# Mutating an antibody Fv against an S-type pyocin domain

The target comes from a bacterial S-type pyocin domain-containing protein: MLSSPYGETNAKGKYSGRDYNSDKAGGPIQDLDWKTATIDREGVDKVKLHTGRFGESAENVVMIDRLEKILKGELQPTDTDKRFYTHEIRELERYRAVGVLDGVSPDDDGVTWNNTHTATLEDYKLSSDRSLLYTPEALKAGDE

The starting binder is an antibody Fv: VH: QVQLVESGPGRVKPSQTLSLTCTVSGDKSGSKMVEYNWIRQPAGKELEWIGRISSSGSTKYNPSLKSRVTISVDRSKNEFSLTLNSVTAADTAVYFCGRFGIPDYREYWGQGTLVTVSS VL: AIQMTQSPSTLSASVGDRVTITCRASQDVQNFLAWYQQKPGKAPKLLIYDVSELQSGVPTRFSGSGSGTEFTLTISSLQPDDFASYYCQQRFDGITFGRGTKVEIK

Predicted structure:
Amino acid sequence: MLSSPYGETNAKGKYSGRDYNSDKAGGPIQDLDWKTATIDREGVDKVKLHTGRFGESAENVVMIDRLEKILKGELQPTDTDKRFYTHEIRELERYRAVGVLDGVSPDDDGVTWNNTHTATLEDYKLSSDRSLLYTPEALKAGDE
Amino acid sequence: QVQLVESGPGRVKPSQTLSLTCTVSGDKSGSKMVEYNWIRQPAGKELEWIGRISSSGSTKYNPSLKSRVTISVDRSKNEFSLTLNSVTAADTAVYFCGRFGIPDYREYWGQGTLVTVSS
Amino acid sequence: AIQMTQSPSTLSASVGDRVTITCRASQDVQNFLAWYQQKPGKAPKLLIYDVSELQSGVPTRFSGSGSGTEFTLTISSLQPDDFASYYCQQRFDGITFGRGTKVEIK
């Protein structure tokens, strides 16, 4: 076990390059495919539930607005929309698997987030590049 | 827009206590998963991290300063503070406060306040 | 404490030059390595986090690379706005800054 700002780590993400604790990530790495995502109301509600635990985020507001437009047929999903959607839902599943109640943000200096976020990137074979999960407009909105 | 402002006396006598407050405004995240930092910079020298406090009150300090430093947060006032005991001339520096976010990786810094330690 | 050895201390360059600044950590800092720009009288500005991730709003001429203990900041084509001091920072165990590199006009 190596020390880090996110507590002890025992693994390095093959695709993300991030160090994390695989024993506290909500289960083993899966082989998932974001390309097959179908964006529906149930999934968008899960995205809102999970993103909401972190407080207000301009990036997430933009991405969630995009998902709502996709549900209405006013916007076609891009690869970025599918990656964001599947990532947030999968990370929620991992939060639940480590015993975090819905809507709760653990008071652990980001330990749970780091472990589940990293494992979720690995589930989908994604790097830590934020542009994989956020459109340029979403990232710009976060700059205020 | 998030803004940080350092406040406190500009001059402290040797052996006394330096106290600074950082006021945070415009932060809509509700302080979830953020860290509040103090960093100082003597004139013409490198940046030195003093320590940080998490939104939960967990602290970590620079080992070289740990025996003299206390950082605290008052979420009801949107403030965090620095106390540095037993100052000497070596503690003369510009002091910056910072709010560093996780997972958004956003950093907000104050403009800095000069503190001079002199008789 | 983790020591950060930054070089060079001072660098003279012209607009359009490729500038490289290096930073070595006294131990493995994983991906917890950042680069900052600072102009006189101002707070430091985050340029790059997690070794190579460009902060939003930072021009693409800035890039970071490296792993473990050896890290590099590159400015591909120096611009007038880039004359400043640059600091590496580890955030693996506490925070330690390098001593800085002042980039000056030639």

The prefixes H: and L: mark the binder's heavy and light chains, each numbered sequentially, and unprefixed residues belong to the target. All structures and changes in binding described here are computed predictions, not measurements.

The site combines an N-terminal loop (Ser3 to Tyr6), the aromatic residues Phe54 and Trp113, and charged residues including Arg18, Glu59, Asp107, Asp109, Arg130 and Asp143. The light chain lies along the N-terminal loop, CDR-H1 meets Phe54, CDR-H2 faces Asp107 and Asp109, and CDR-H3 reaches from Tyr6 to Asp143. Each mutant is built on and compared with the parent, the best design so far.

## H:Ser29→Leu + H:Tyr105→Trp

This mutant is expected to be a weaker binder. In the parent, H:Ser29 of CDR-H1 grazes Phe54, Gly55 and Glu56, while H:Tyr105 of CDR-H3 hydrogen-bonds to Arg18 and rests against Trp113 and Arg130. Tryptophan is bulkier and lacks the hydroxyl, which may matter, but the mutant cannot be placed reliably and neither mutation can be singled out.

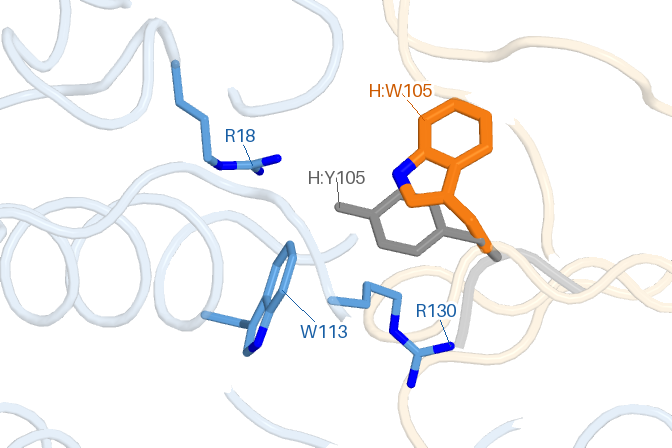
H:Tyr105→Trp beside Arg18, Trp113 and Arg130, with the old side chain gray, the new one orange and target residues blue. The close-ups each come from a single predicted structure, whose polar contacts are dashed; the text counts only contacts that most of the models share.

## H:Ser29→Pro + L:Tyr49→Glu

Predicted affinity decreases sharply, and no dependable binding geometry emerges. Framework residue L:Tyr49 only brushes Arg130, and an acid offered to that arginine does not rescue the pair. Proline may distort CDR-H1, or the lost ring may have supported neighboring loops.

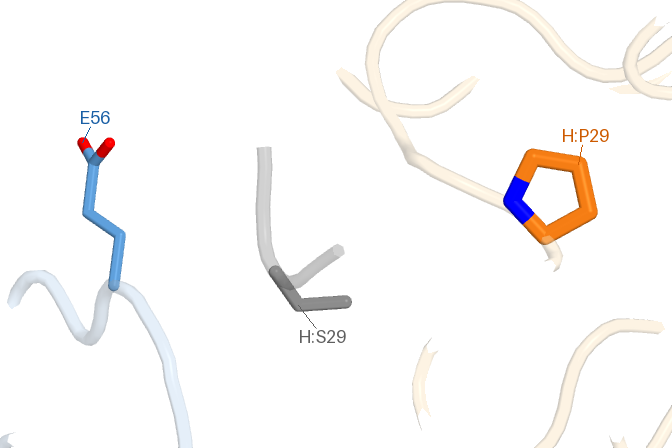
H:Ser29→Pro near Glu56, with the mutant laid onto the parent's pose.

## H:Asp104→Pro

This mutation is predicted to be beneficial, and the mutant becomes the parent. The CDR-H3 aspartate only skims Glu59 and Arg130, and proline makes no lasting contact. Elsewhere, H:Ser31 gains a hydrogen bond to the Phe54 backbone, H:Ile102 trades Trp113 for Asp109, and H:Lys28 and H:Lys32 lose their packing. The benefit is probably indirect: proline may stiffen the loop, and it removes a negative charge near Glu59.

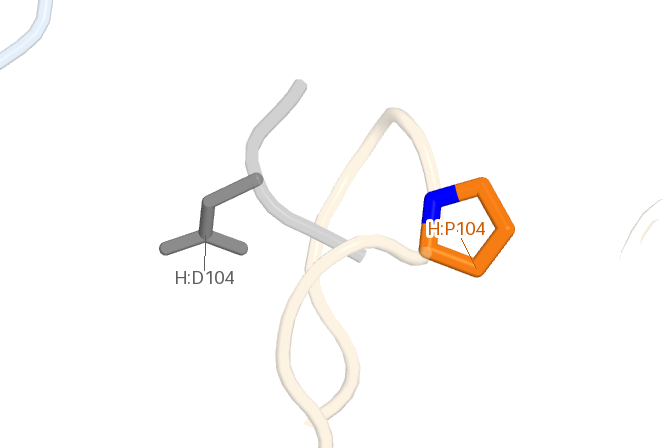
H:Asp104→Pro, with the old binder laid onto the new pose and no target residue close enough to draw.

## H:Ser54→Thr

The change is predicted to be neutral, so serine stays. Threonine keeps this CDR-H2 position's hydrogen bond to Asp109 and adds packing against it. Either small hydroxyl side chain appears to serve.

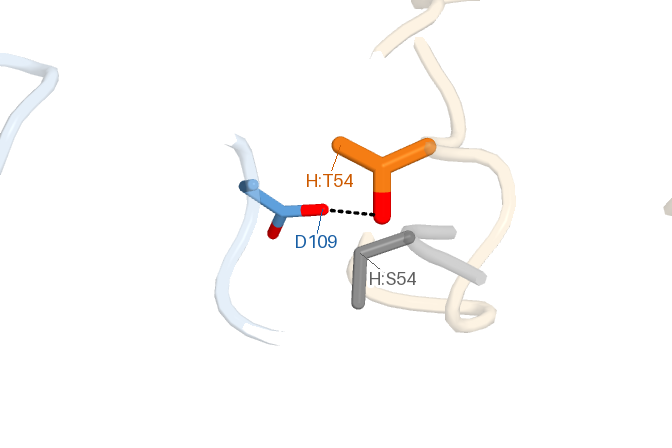
H:Ser54→Thr beside Asp109.

## H:Gly101→Asp

The predicted effect is negative. Neither residue holds a contact with the target from this CDR-H3 position, but H:Arg52 loses its salt bridge to Asp109 and H:Ser31 its bond to Phe54. A new salt bridge from L:Asp50 to Arg18 does not compensate. Glycine may allow a loop shape that aspartate disturbs.

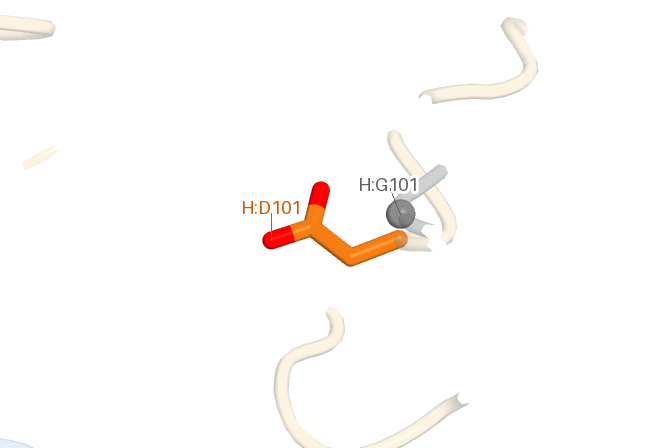
H:Gly101→Asp, with no target residue close enough to draw.

## H:Pro103→Leu

Predicted affinity decreases. Leucine lies against Trp113 just as proline does, and neighboring H:Ile102 even gains contacts. Further along CDR-H3, however, H:Arg106 lets go of Gly142. The proline ring probably helps to set the loop's shape, a job that hydrophobicity alone cannot do.

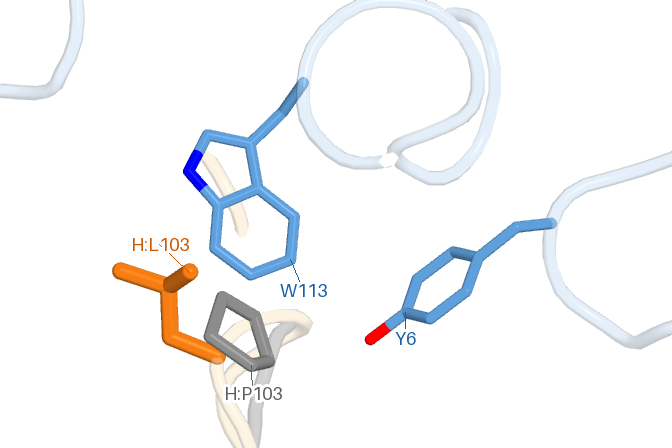
H:Pro103→Leu with Tyr6 and Trp113.

## H:Arg106→Pro

This mutant is expected to be a much weaker binder. The CDR-H3 arginine forms a salt bridge with Glu59, packs against Gly142 and hydrogen-bonds to its backbone. Proline supplies neither charge nor hydrogen-bond donors and also constrains the loop, which plausibly explains why the mutant has no well-defined pose.

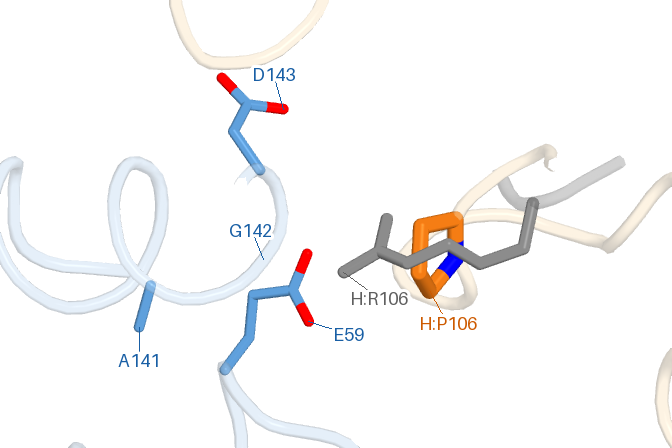
H:Arg106→Pro with Glu59, Ala141, Gly142 and Asp143.

## L:Phe32→Leu + L:Arg91→Glu

The pair is predicted to be strongly deleterious. L:Phe32 of CDR-L1 lies against Pro5 and Tyr6, both good partners for an aromatic ring, while L:Arg91 of CDR-L3 just reaches Pro5. The mutant's placement is uncertain, and the lost ring, the reversed charge or both could be responsible.

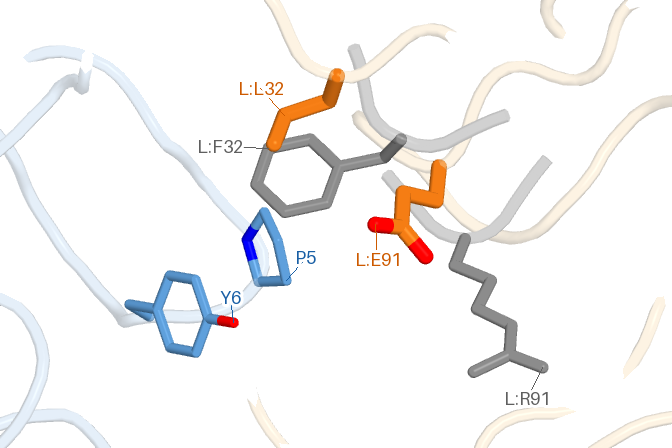
L:Phe32→Leu + L:Arg91→Glu beside Pro5 and Tyr6.

## L:Phe32→Trp

Predicted affinity is essentially unchanged, and phenylalanine is retained. Tryptophan keeps the packing against Pro5 and Tyr6 and extends it to Ser4. The surface seems to accept a larger ring without rewarding it.

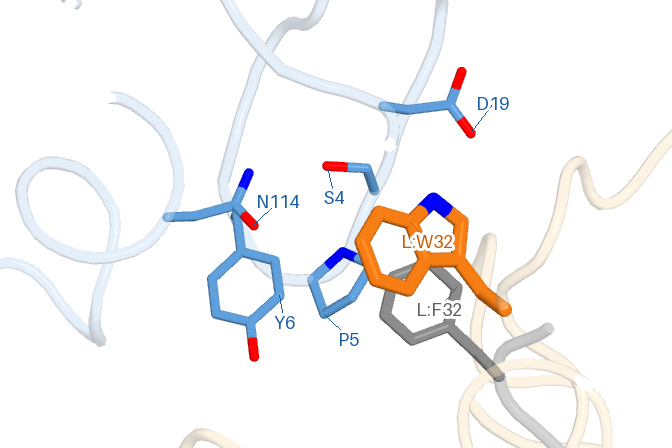
L:Phe32→Trp with Ser4, Pro5, Tyr6, Asp19 and Asn114.

## H:Glu35→Gln + L:Gln30→Leu

Predicted affinity increases, and both mutations pass into the parent. In CDR-H1, H:Glu35 has no stable target contact, whereas glutamine comes just within reach of Asp109. In CDR-L1, leucine packs against Asp19, which L:Gln30 only brushed. The H:Arg52 salt bridge to Asp109 is lost. Removing a negative charge near Asp109 and improving packing at Asp19 are both plausible causes, and this mutant cannot separate them.

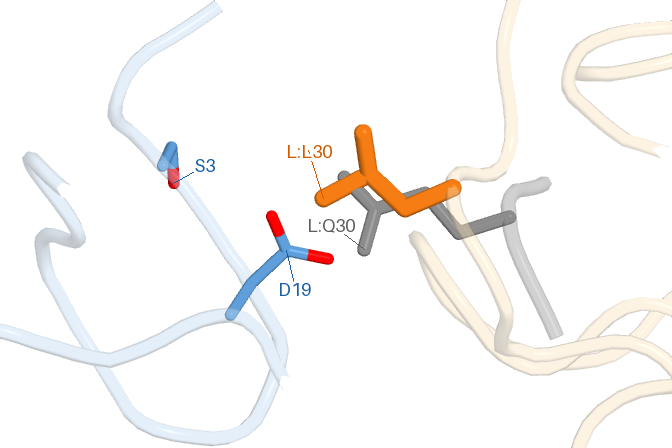
L:Gln30→Leu with Ser3 and Asp19.

## H:Ser31→Ala + L:Ser56→Phe

The predicted effect of this pair is negative. H:Ser31 in CDR-H1 loses its hydrogen bond to the Phe54 backbone, and L:Ser56 in CDR-L2 loses its bond to Asp143. The new phenylalanine lies against Leu139, Lys140 and Asp143, but packing on this largely charged patch apparently does not repay the loss of the hydroxyls.

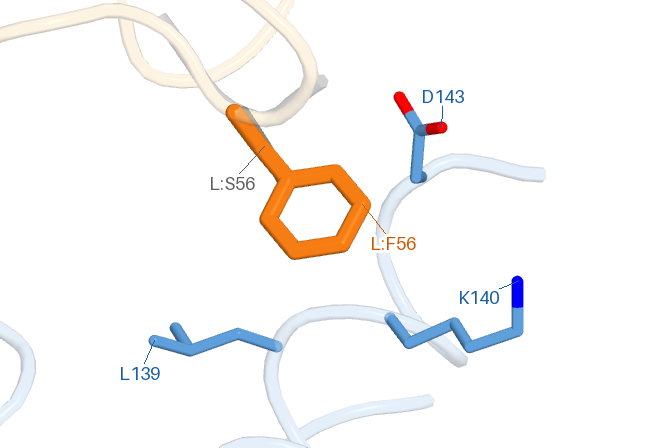
L:Ser56→Phe with Leu139, Lys140 and Asp143.

## H:Ile102→Arg

Predicted affinity decreases steeply, and the mutant finds no reliable pose. The CDR-H3 isoleucine packs against Tyr6 and Asp109. Although arginine could in principle pair with the aspartate, the space probably suits a compact hydrophobic side chain better than a long, charged one.

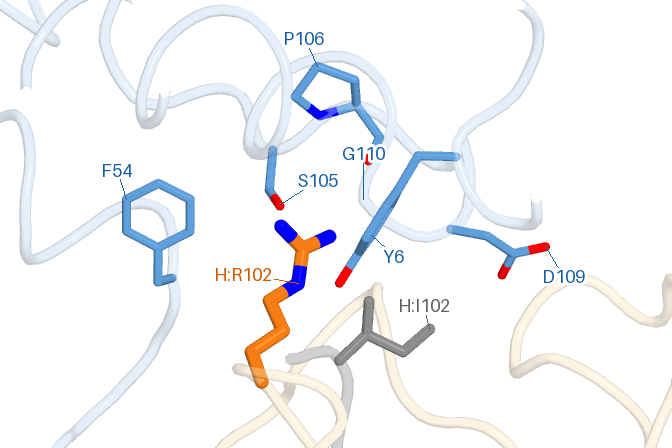
H:Ile102→Arg laid onto the parent's pose, among Tyr6, Phe54, Ser105, Pro106, Asp109 and Gly110.

## H:Lys32→Gln + H:Arg106→Thr

A much weaker binder is expected, with no trustworthy pose. H:Lys32 of CDR-H1 makes only glancing contact with Ser105, whereas H:Arg106 holds Gly142 and, in this parent, forms a salt bridge with Asp143. Both mutations remove positive charge facing an acidic site. Given the result with proline at H:106, the arginine is the likelier cause.

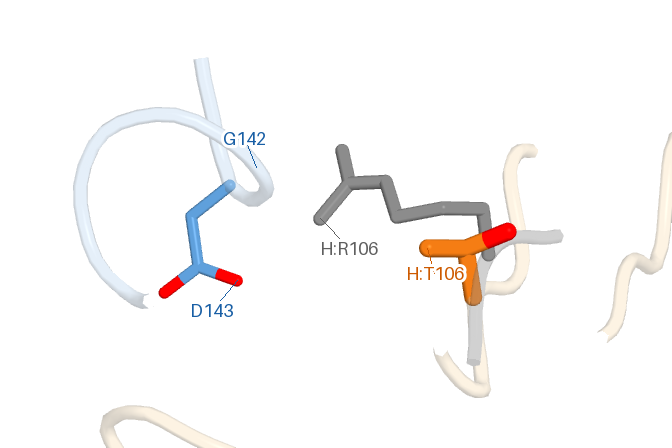
H:Arg106→Thr with Gly142 and Asp143.

## H:Ser29→Phe + L:Phe92→Tyr

This mutant is expected to be a stronger binder and becomes the parent. In CDR-L3, tyrosine preserves the packing against Ser3 and Ser4, and its backbone now hydrogen-bonds to that of Ser4. H:Phe29 gives up serine's faint contacts with Gly55 and Glu56, but H:Gly30 and H:Lys32 gain backbone-to-backbone bonds with Glu56 and Phe54, respectively. H:Ser56 loses its bond to Asp107. The two loops may be better seated, though neither mutation can be credited alone.

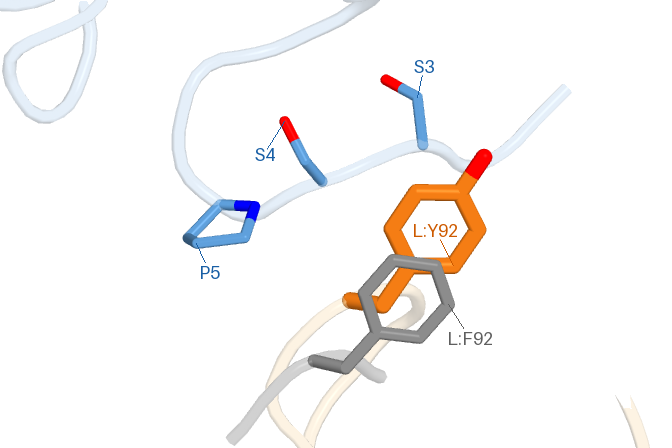
L:Phe92→Tyr with Ser3, Ser4 and Pro5.

## H:Ser31→Leu + H:Tyr105→His

The predicted effect is strongly negative. Histidine still packs against Arg130, as tyrosine does, while leucine loses serine's light contact with Phe54 and Glu56. The backbone bonds from H:Gly30 and H:Lys32 also disappear. This suggests that leucine unsettles CDR-H1, although the smaller ring at H:105 may contribute.

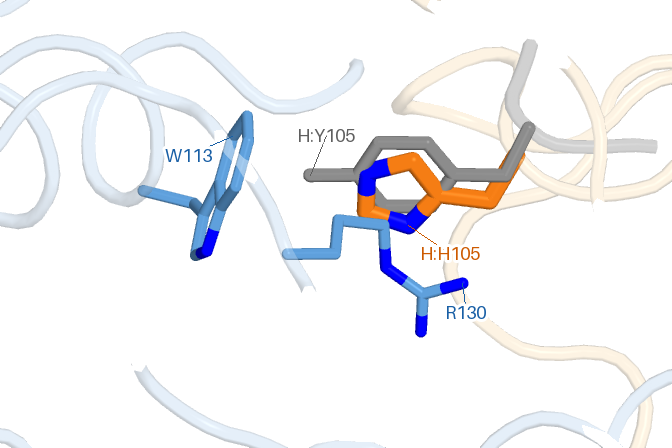
H:Tyr105→His with Trp113 and Arg130.

## H:Ser54→Tyr + L:Asn31→Tyr

These mutations are predicted to be highly deleterious. H:Tyr54 exchanges serine's hydrogen bond to Asp107 for bonding and packing with Asp109. In CDR-L1, where asparagine skims Lys12, Gly17 and Asp19, L:Tyr31 hydrogen-bonds to Arg18 and packs against it and Asp19. Meanwhile, H:Gln35 and H:Ile102 lose Asp109, and L:Phe32 loses Asp19. The large rings appear to displace existing contacts with the same partners.

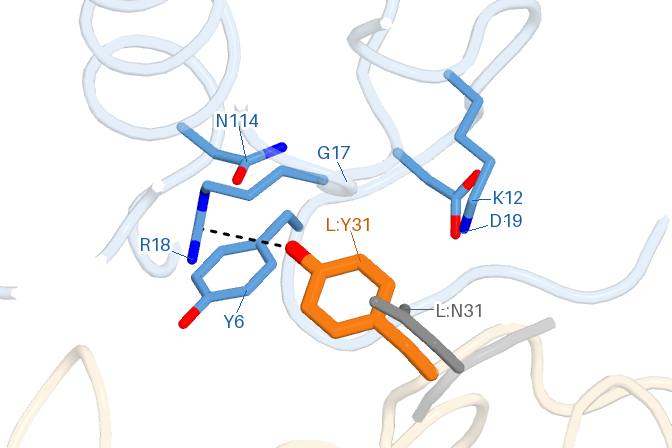
L:Asn31→Tyr among Tyr6, Lys12, Gly17, Arg18, Asp19 and Asn114.

## What the target wants from a binder

The best design carries H:Ser29→Phe + H:Glu35→Gln + H:Asp104→Pro + L:Gln30→Leu + L:Phe92→Tyr. Its interface is confidently modelled, and it is expected to be a much stronger binder than the starting Fv.

Its sequence is: VH: QVQLVESGPGRVKPSQTLSLTCTVSGDKFGSKMVQYNWIRQPAGKELEWIGRISSSGSTKYNPSLKSRVTISVDRSKNEFSLTLNSVTAADTAVYFCGRFGIPPYREYWGQGTLVTVSS VL: AIQMTQSPSTLSASVGDRVTITCRASQDVLNFLAWYQQKPGKAPKLLIYDVSELQSGVPTRFSGSGSGTEFTLTISSLQPDDFASYYCQQRYDGITFGRGTKVEIK

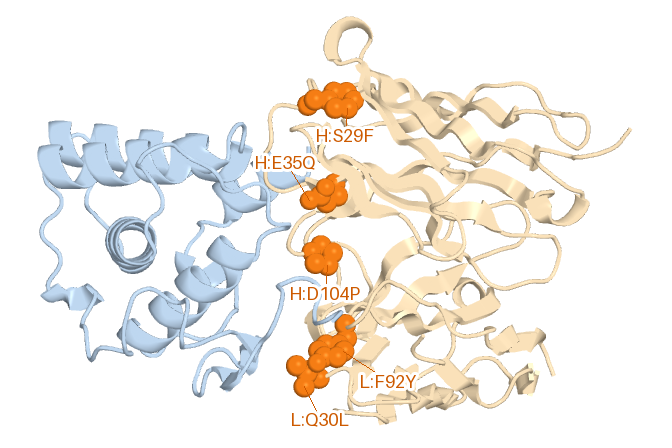
The final complex, with the target pale blue, the binder pale orange and side chains that differ from the start as orange spheres.

The predictions favor positive charges and hydrogen-bond donors opposite the target's acids. H:Arg106 bridges to Glu59 and Asp143 and bonds to the backbone of Leu139 and Gly142, with L:Ser56 also holding Asp143. H:Gln35, H:Arg52 and H:Lys60 meet Asp109, while the small hydroxyl side chains of H:Ser54 and H:Ser58 meet Asp107.

For packing, they favor compact hydrophobic residues at H:Ile102 and H:Pro103, against Tyr6 and Trp113, and aromatic rings at L:32 and L:92 along the N-terminal loop. H:Met33 covers Phe54 and Trp113, H:Tyr105 lies against Arg130, and L:Leu30 against Asp19. Loop shape also seems to count, with glycine at H:101, prolines at H:103 and H:104, and a CDR-H1 backbone able to pair with Phe54 and Glu56.

The predictions argue against replacing H:Arg106 or introducing charge at H:101 or H:102. Less certainly, because these mutations came in pairs, they discourage replacing H:Ser31 or H:Tyr105 and placing large rings at H:54, L:31 or L:56, where new contacts come at the expense of existing ones.